Mutations in a minibinder against a Paraburkholderia RNase A-like domain

The target was an RNase A-like domain-containing protein from Paraburkholderia.

Target sequence: MEHEARTLNGTGGHTLLKHVGKDEAWLRQRLKDEPWIPAATSFKDQRTAERAISEVMMADADRIRLWARSTGMRAPLRITKHVSEDIGYGIVRKTGGLVMGNKVLVVLKGETYNGMPYYVLTAFVDL

Starting binder: VDDDDFFEFQSMVKHFLETNPNPTAEELRAMRREARRYEKNPSPDQRRYLDELLSMIRSKLRRRQ

In silico complex, binder last:
């Protein structure tokens, strides 16, 4: 009934789906449609995206915990980190080629619910 | 508009400007076009951001021709 609960599931919602499983034609069309972006990227699939996000969050767990306790928690936390394997791909505008990537941006949004700390707002492959 | 979609847009703009501090006029016009898509129904916070972003784009365009 109420899909607003995606803010509480910790994996992002339709925003994350825009960055999962996109083929080369879709990525090239995105570069045409949005001429200001330097790259169009995708995770390989949903399972790979979830694994990559989990790796980033576990690696920075202390940073996330401190951020979640701070008075600035309402400001989103942006974490960019290299993960252990190639988890996605993209097309860089300057070179035009399809390349693999293992650098991930994860964006957390803090919301306070009597002990509920935050959720994954979005994530994408950073090239 | 949906807050998650808008936040992603803000994050992309921030990334772009940090890595490309002197955008071309074509890039600025494209960013303005995307920003204007969000003006149809912005929240108060979104409107404040859009006003600031569009003002910055206008200023940069006036300097470059």
């Amino acid at each position: 009934m109420e899909h607003e609960a995606r803010t509480l599931n910790g994996t992002g919602g339709h925003t994350l789906l825009k960055h999962v499983g996109k083929d080369e034609a879709w990525l090239r069309q995105r570069l045409k449609d949005e001429p200001w972006i330097p790259a169009a990227t995708s995770f390989k699939d949903q399972r790979t995206a979830e694994r990559a996000i989990s790796e980033v969050m576990m690696a920075d767990a202390d940073r996330i915990r401190l951020w979640a306790r701070s008075t600035g928690m309402r400001a989103p936390l942006r974490i960019t980190k290299h993960v252990s394997e190639d988890i996605g791909y993209g097309i860089v505008r300057k070179t035009g080629g399809l390349v693999m990537g293992n650098k991930v941006l994860v964006v957390l949004k803090g919301e306070t619910y009597n002990g509920m700390p935050y959720y994954v707002l979005t994530a994408f492959v950073d090239l | 508009v949906d807050d998650d979609d808008f936040f992603e847009f803000q994050s992309m703009v921030k990334h772009f400007l940090e890595t490309n501090p002197n955008p071309t006029a074509e890039e600025l016009r494209a960013m303005r076009r995307e920003a204007r898509r969000y003006e149809k129904n912005p929240s108060p916070d979104q409107r404040r951001y859009l006003d600031e972003l569009l003002s910055m784009i206008r200023s940069k365009l006036r300097r470059r021709q």

All structures and binding outcomes here were predicted by computation, and none was measured.

The first mutant was D2Q/D4E/E8S/V13W. Binder Asp2 grazed target His14, while in helix 1 Asp4 lay against target Leu121, Glu8 engaged Thr15, Lys18 and His19, and Val13 rested on Trp36. The predicted verdict was an impaired binder, and the starting design remained the parent. No reliable pose emerged. Losing the Glu8 salt bridge and hydrogen bond may have hurt, but that mutation was not tested alone.

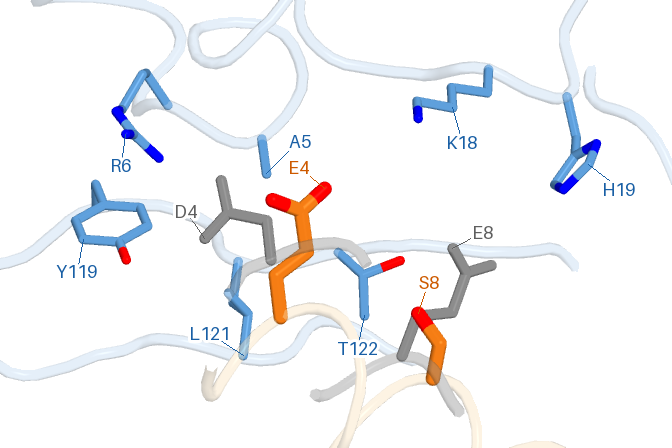
D4E and E8S, with old side chains in gray, new ones in orange and target residues, including Arg6, Lys18, His19 and Leu121, in blue. Only one of the repeated predictions is pictured each time, with dashes for its possible hydrogen bonds; the discussion ignores those that don't recur across predictions.

K40P replaced a helix 2 lysine that had no lasting contact with the target. With proline in place, the binder was predicted to roughly match the parent, which was kept. The mutant could not be placed with confidence, so contacts offered no explanation.

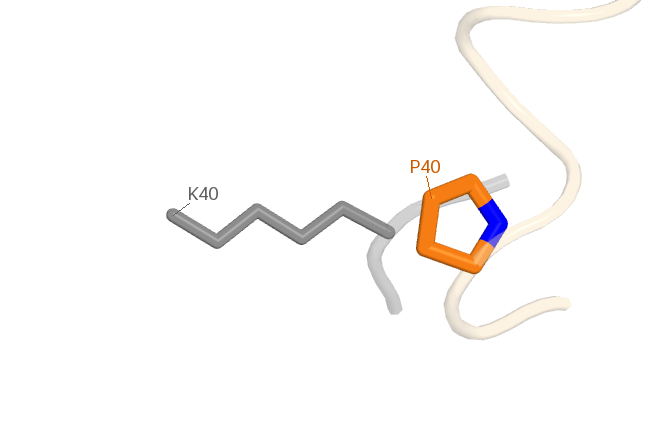
K40P, with no target residue near enough to draw.

In D2S/D3E/E52Q/S55A, binder Asp2 and Asp3 had brushed target His14 and Lys109 respectively, while Glu52 and Ser55 in helix 3 had no regular partner. The set was expected to weaken the complex and was dropped. Its pose was uncertain, and such marginal contacts did not reveal the cause.

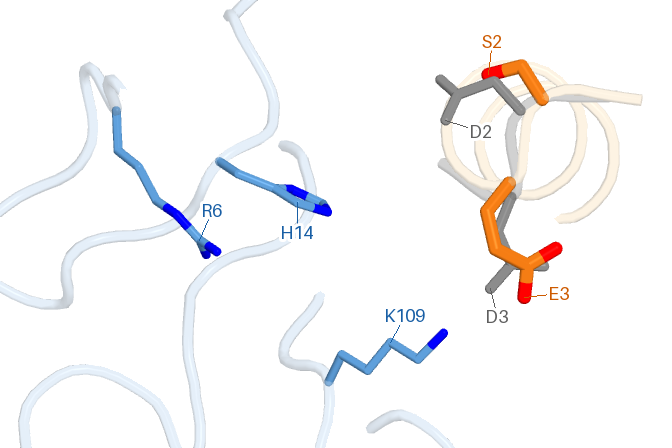
D3E and D2S near target Arg6, His14 and Lys109.

D5S removed a helix 1 aspartate that hydrogen-bonded to target His14 and formed a salt bridge with Lys18. Its predicted effect was to reduce binding relative to the parent. No dependable pose was found, but serine is short and neutral, so lost charge pairing with the lysine was a likely reason.

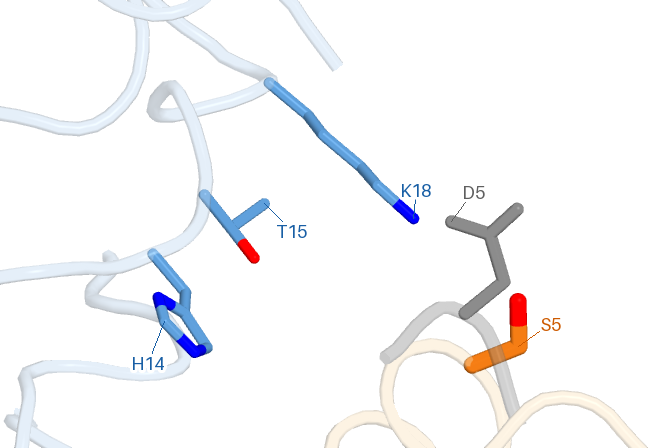
D5S beside target His14, Thr15 and Lys18.

F7Y/S11E/M31E spanned helices 1 and 2. Binder Phe7 had packed against target Pro76 and Leu121, Ser11 had skimmed Arg78 and Val107, and Met31 had leaned on Trp36. Relative to the parent, the set was predicted to disfavor complex formation, and it gave no trustworthy pose. Adding polar or charged groups near hydrophobic surfaces may have been costly.

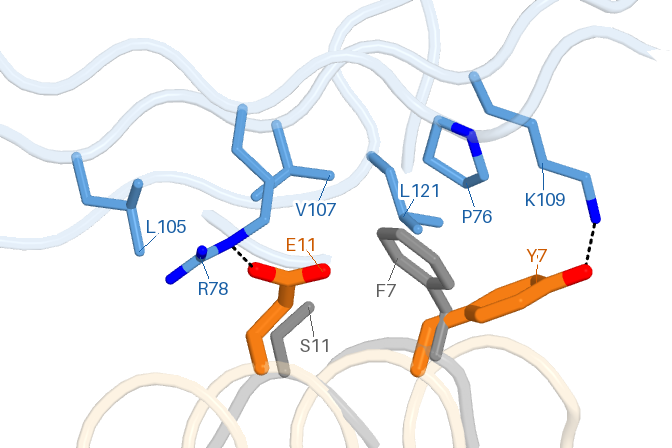
F7Y and S11E among target Pro76, Arg78, Val107 and Leu121.

E27Q neutralized a helix 2 glutamate that only just reached target Pro35 and Trp36. Under this mutation, predicted binding was far better, and the mutant became the parent. Gln27 packed against Trp36, plausibly because a neutral amide is easier than a carboxylate to shield from water beside an aromatic ring. Helix 1 contacts shifted too: binder Glu8 traded packing on target Thr15 for Thr122, and binder Ser11 settled against target Arg78.

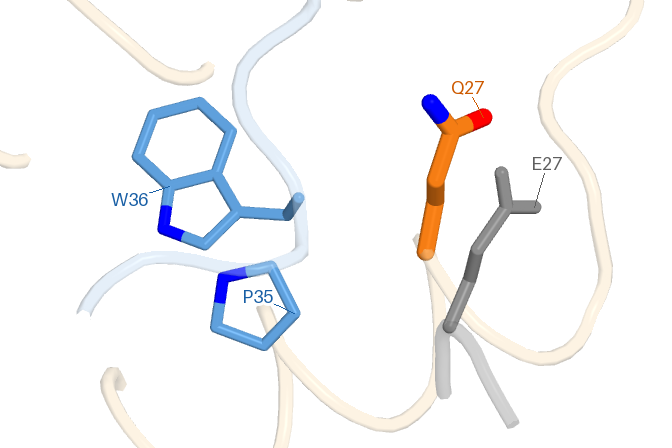
E27Q next to target Pro35 and Trp36.

D3S/F7I/M12K/E18D lay wholly in helix 1. Binder Asp3 and Glu18 had formed salt bridges with target Lys109 and Arg78 respectively, Phe7 had touched Pro76 and Lys109, and Met12 had packed against Trp36 and Phe124. The computed verdict was a severely impaired binder. Ser3 hydrogen-bonded to Lys109 and Ile7 kept the old packing partners, but Asp18 lost the bridge. Lys12 left Phe124 and sat near target Arg30, although it paired with target Glu34. A charge in that hydrophobic site and the shortened acid were both plausible causes.

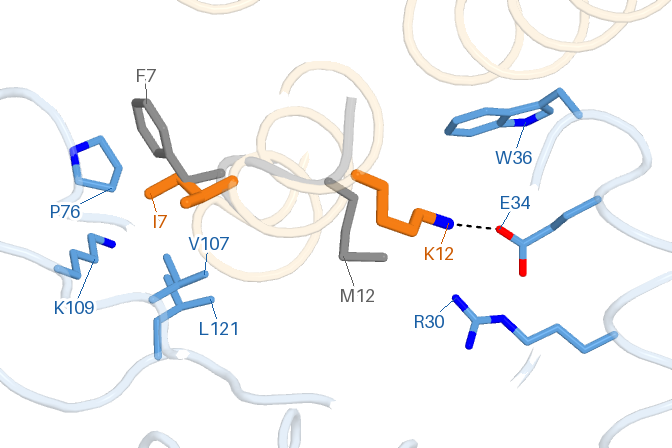
F7I and M12K with target Arg30, Glu34, Trp36, Pro76 and Lys109.

In V13A/N22E/E34D/R48Y, binder Val13 had rested on target Trp36 and Arg48, in helix 3, had grazed target Met73. The binder's loop residue Asn22 and helix 2 residue Glu34 had no stable contacts. With these mutations in place, the binder was predicted to outbind the parent, and all four were carried forward. Asp34 hydrogen-bonded to Trp36, Ala13 only brushed that ring, and Glu22 and Tyr48 found no steady partner. The shorter acid may have been better placed to accept a bond from the indole NH, though its contribution was not isolated.

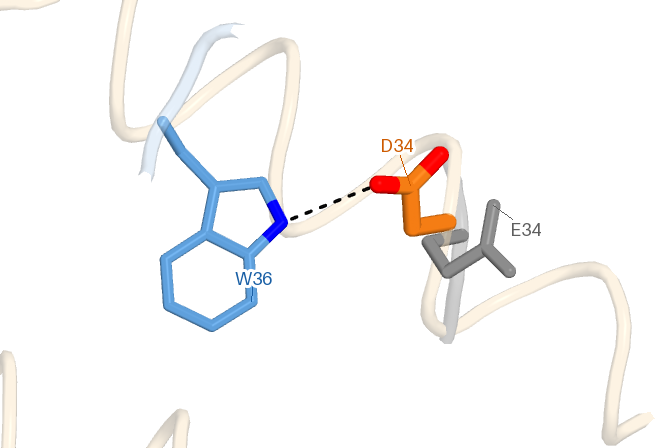
E34D beside target Trp36.

D2S/Q10S/D45R/R58Q reversed the charge of Asp45, a helix 3 residue salt-bridged to target Arg74. Binder Asp2 and Gln10 had lightly touched target His14 and Pro76, and Arg58 had no persistent contact. The set was expected to leave the complex about as stable as before and was not kept. Arg45 packed against target Met73 and hydrogen-bonded to the Arg74 backbone, perhaps offsetting the lost bridge. The other new residues did not engage the target.

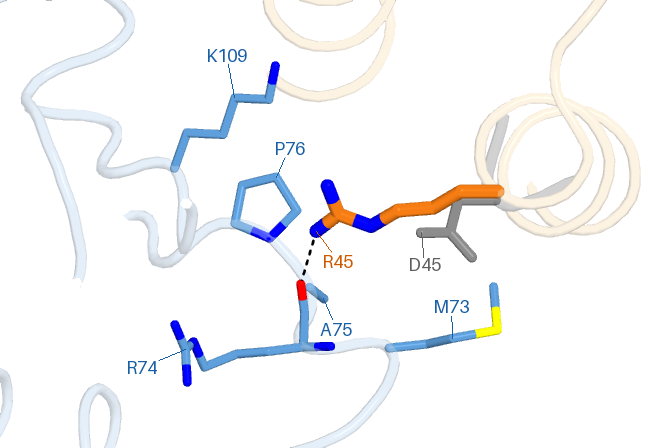
D45R near target Met73, Arg74 and Ala75.

D3E lengthened a helix 1 acid that paired with target Lys109 while lying close to target Glu111. It did essentially nothing to predicted binding, and the parent stayed. Glu3 lost the salt bridge and remained near the like charge, suggesting that the bridge was worth little in such mixed surroundings.

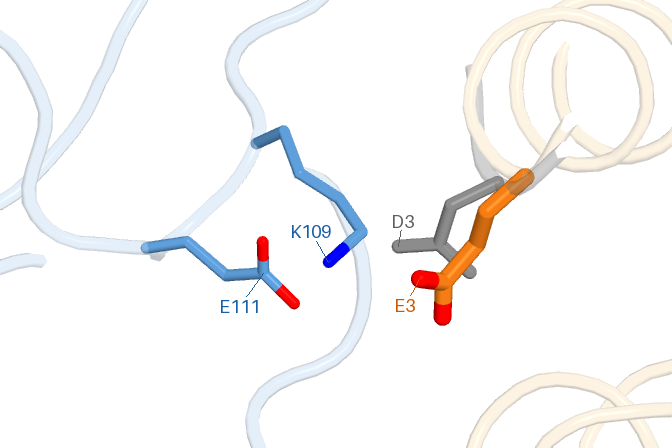
D3E with target Lys109 and Glu111.

F16V shrank a helix 1 residue that lay against target Trp36 and Pro38. Relative to the parent, modelled complex formation seemed unaffected, and Phe16 was retained. Valine reached the same partners, while binder Met12 and Ala13 gained packing on Trp36, which may have made up for the missing ring.

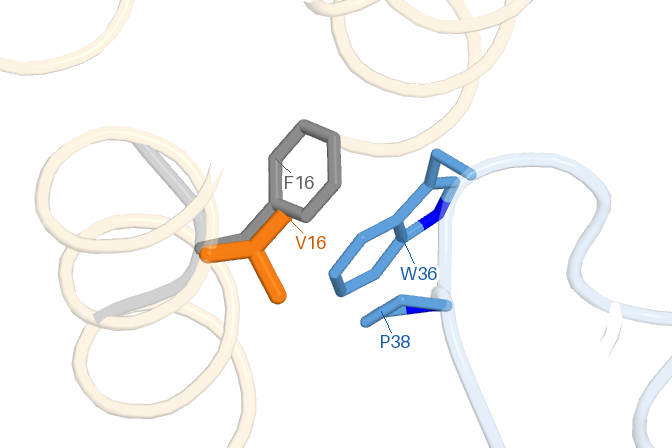
F16V beside target Trp36 and Pro38.

V1Q changed the binder's N-terminal residue, which had no consistent contact with the target. Under this mutation, predicted binding was about the same, and it was not adopted. Gln1 found no partner either, as might be expected of a free chain end.

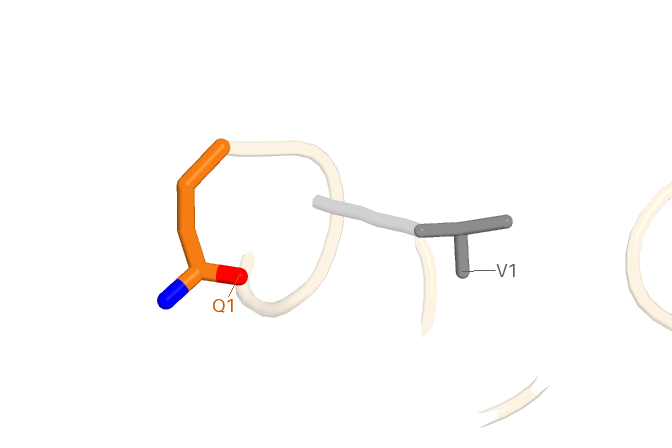
V1Q, with the old binder overlaid on the new pose and no target residue close enough to draw.

F7D/E8F/A13R altered helix 1. Binder Phe7 had packed against target Pro76 and Lys109, and Ala13 had skimmed Trp36. Binder Glu8 had lain on target Thr15 and Thr122, paired with Lys18 and hydrogen-bonded to His19 and Thr122. The predicted verdict was a greatly impaired binder, with no credible pose. Phenylalanine cannot supply the polar bonds of Glu8, and aspartate is a poor substitute for a packing ring, but the damage could not be divided among the mutations.

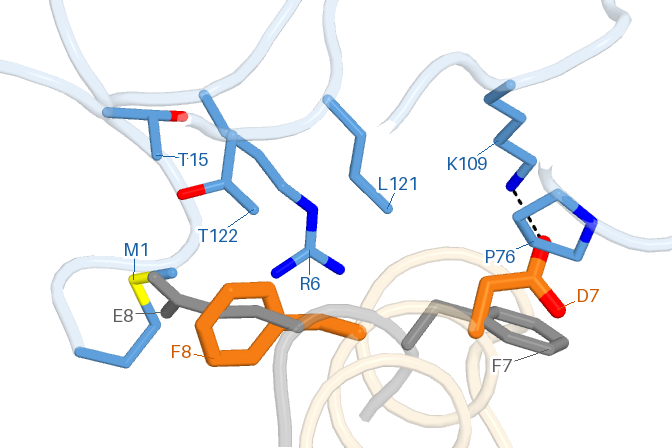
E8F and F7D among target Thr15, Pro76, Lys109 and Thr122.

In P23L/A25L/Y49F, binder Pro23 in the loop and Ala25 in helix 2 had no regular contacts, while Tyr49 in helix 3 packed against target Ala75 and hydrogen-bonded to its backbone. With the set in place, the binder was predicted to outbind the parent and replaced it. Phe49 gave up the hydrogen bond but lay against both Arg74 and Ala75. Leu23 grazed target Trp36 and Pro38, Leu25 stayed unengaged, and binder Phe16 gained target Ile37 and Phe124. Broader nonpolar packing probably helped, although no single mutation could be credited.

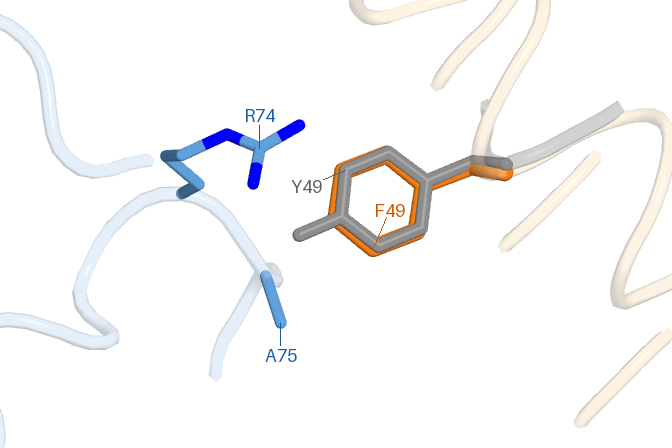
Y49F beside target Arg74 and Ala75.

F7H replaced the helix 1 ring that rested on target Pro76 and Lys109. It was expected to leave the strength of the complex essentially unchanged, and Phe7 stayed. His7 kept the same partners, suggesting that a smaller, more polar ring could cover this surface adequately.

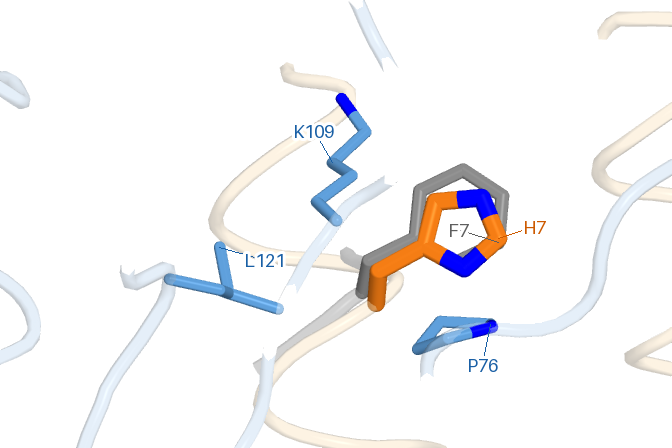
F7H with target Pro76, Lys109 and Leu121.

Y48G removed a helix 3 side chain in glancing contact with target Arg74. Its computed effect on binding was negligible, and the parent was kept. Gly48 had no steady contact, and the bridge from binder Asp45 to Arg74 disappeared, so neither interaction seemed to contribute much.

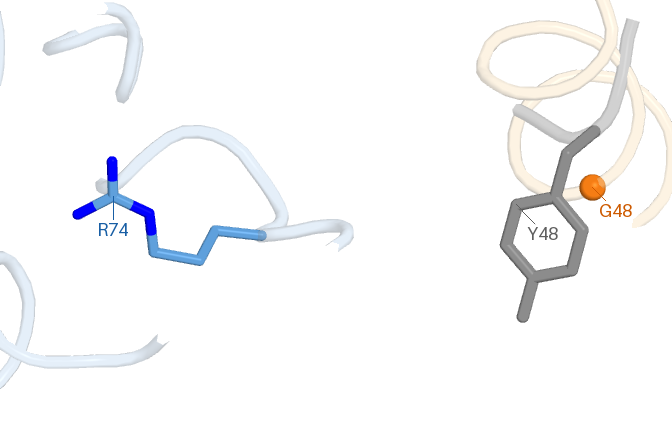
Y48G near target Arg74.

In D4Q/A30Q/D34S, binder Asp4 had formed a salt bridge with target Arg6, hydrogen-bonded to Tyr119 and packed against Tyr119 and Leu121. In helix 2, Ala30 had sat on target Pro35 and Trp36, and Asp34 had hydrogen-bonded to Trp36. Relative to the parent, the set was predicted to strongly disfavor complex formation and was discarded. Gln4 made only a hydrogen bond to the Leu121 backbone, Gln30 kept only Pro35, and Ser34 scarcely reached Trp36. Loosening separate anchors at once probably accounted for the large drop.

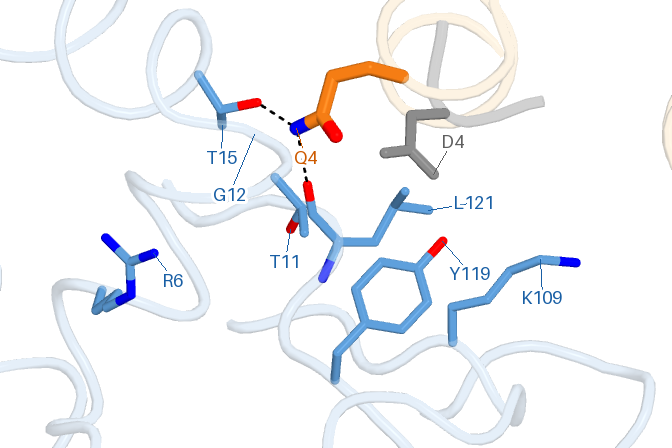
D4Q among target Arg6, Tyr119 and Leu121.

The best design carried V13A/N22E/P23L/A25L/E27Q/E34D/R48Y/Y49F and was predicted to bind far better than the starting binder, with a confidently modelled interface.

Final binder: VDDDDFFEFQSMAKHFLETNPELTLEQLRAMRRDARRYEKNPSPDQRYFLDELLSMIRSKLRRRQ

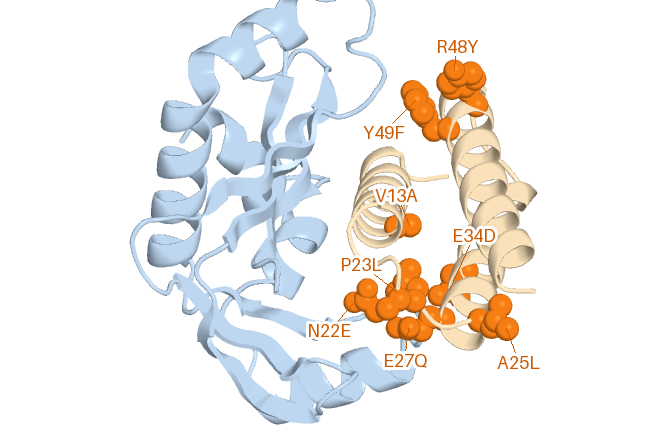
The final complex, with the target in pale blue, the binder in pale orange and side chains that differ from the start as orange spheres.

Overall, the predictions favored a binder that enclosed target Trp36. Binder Phe9, Ala13, Phe16, Ala30 and Met31 supplied nonpolar packing, Asp34 a hydrogen bond, and Gln27 both packing and a bond to the tryptophan's backbone. A neutral amide in place of the acid at position 27 was the only gain traced to a single mutation. Nearby, binder Met12, His15 and Phe16 covered target Phe124.

Along helix 1, the favored designs set acids against the target's basic residues, with binder Asp4 at Arg6, Glu8 at Lys18 and Glu18 at Arg78. Aspartate was also preferred to serine at position 5 in the starting design. Binder position 7 accepted phenylalanine or histidine against target Pro76, position 16 accepted valine, and Phe49 supplied packing from helix 3. Positions 1, 3, 45 and 48 tolerated at least some change. The changes to avoid, inferred mostly from combined mutants, were removing the acids at binder positions 4, 5 and 8, putting charges at packing positions 7, 12 and 31, and disturbing Ala30 and Asp34 beside the target's tryptophan.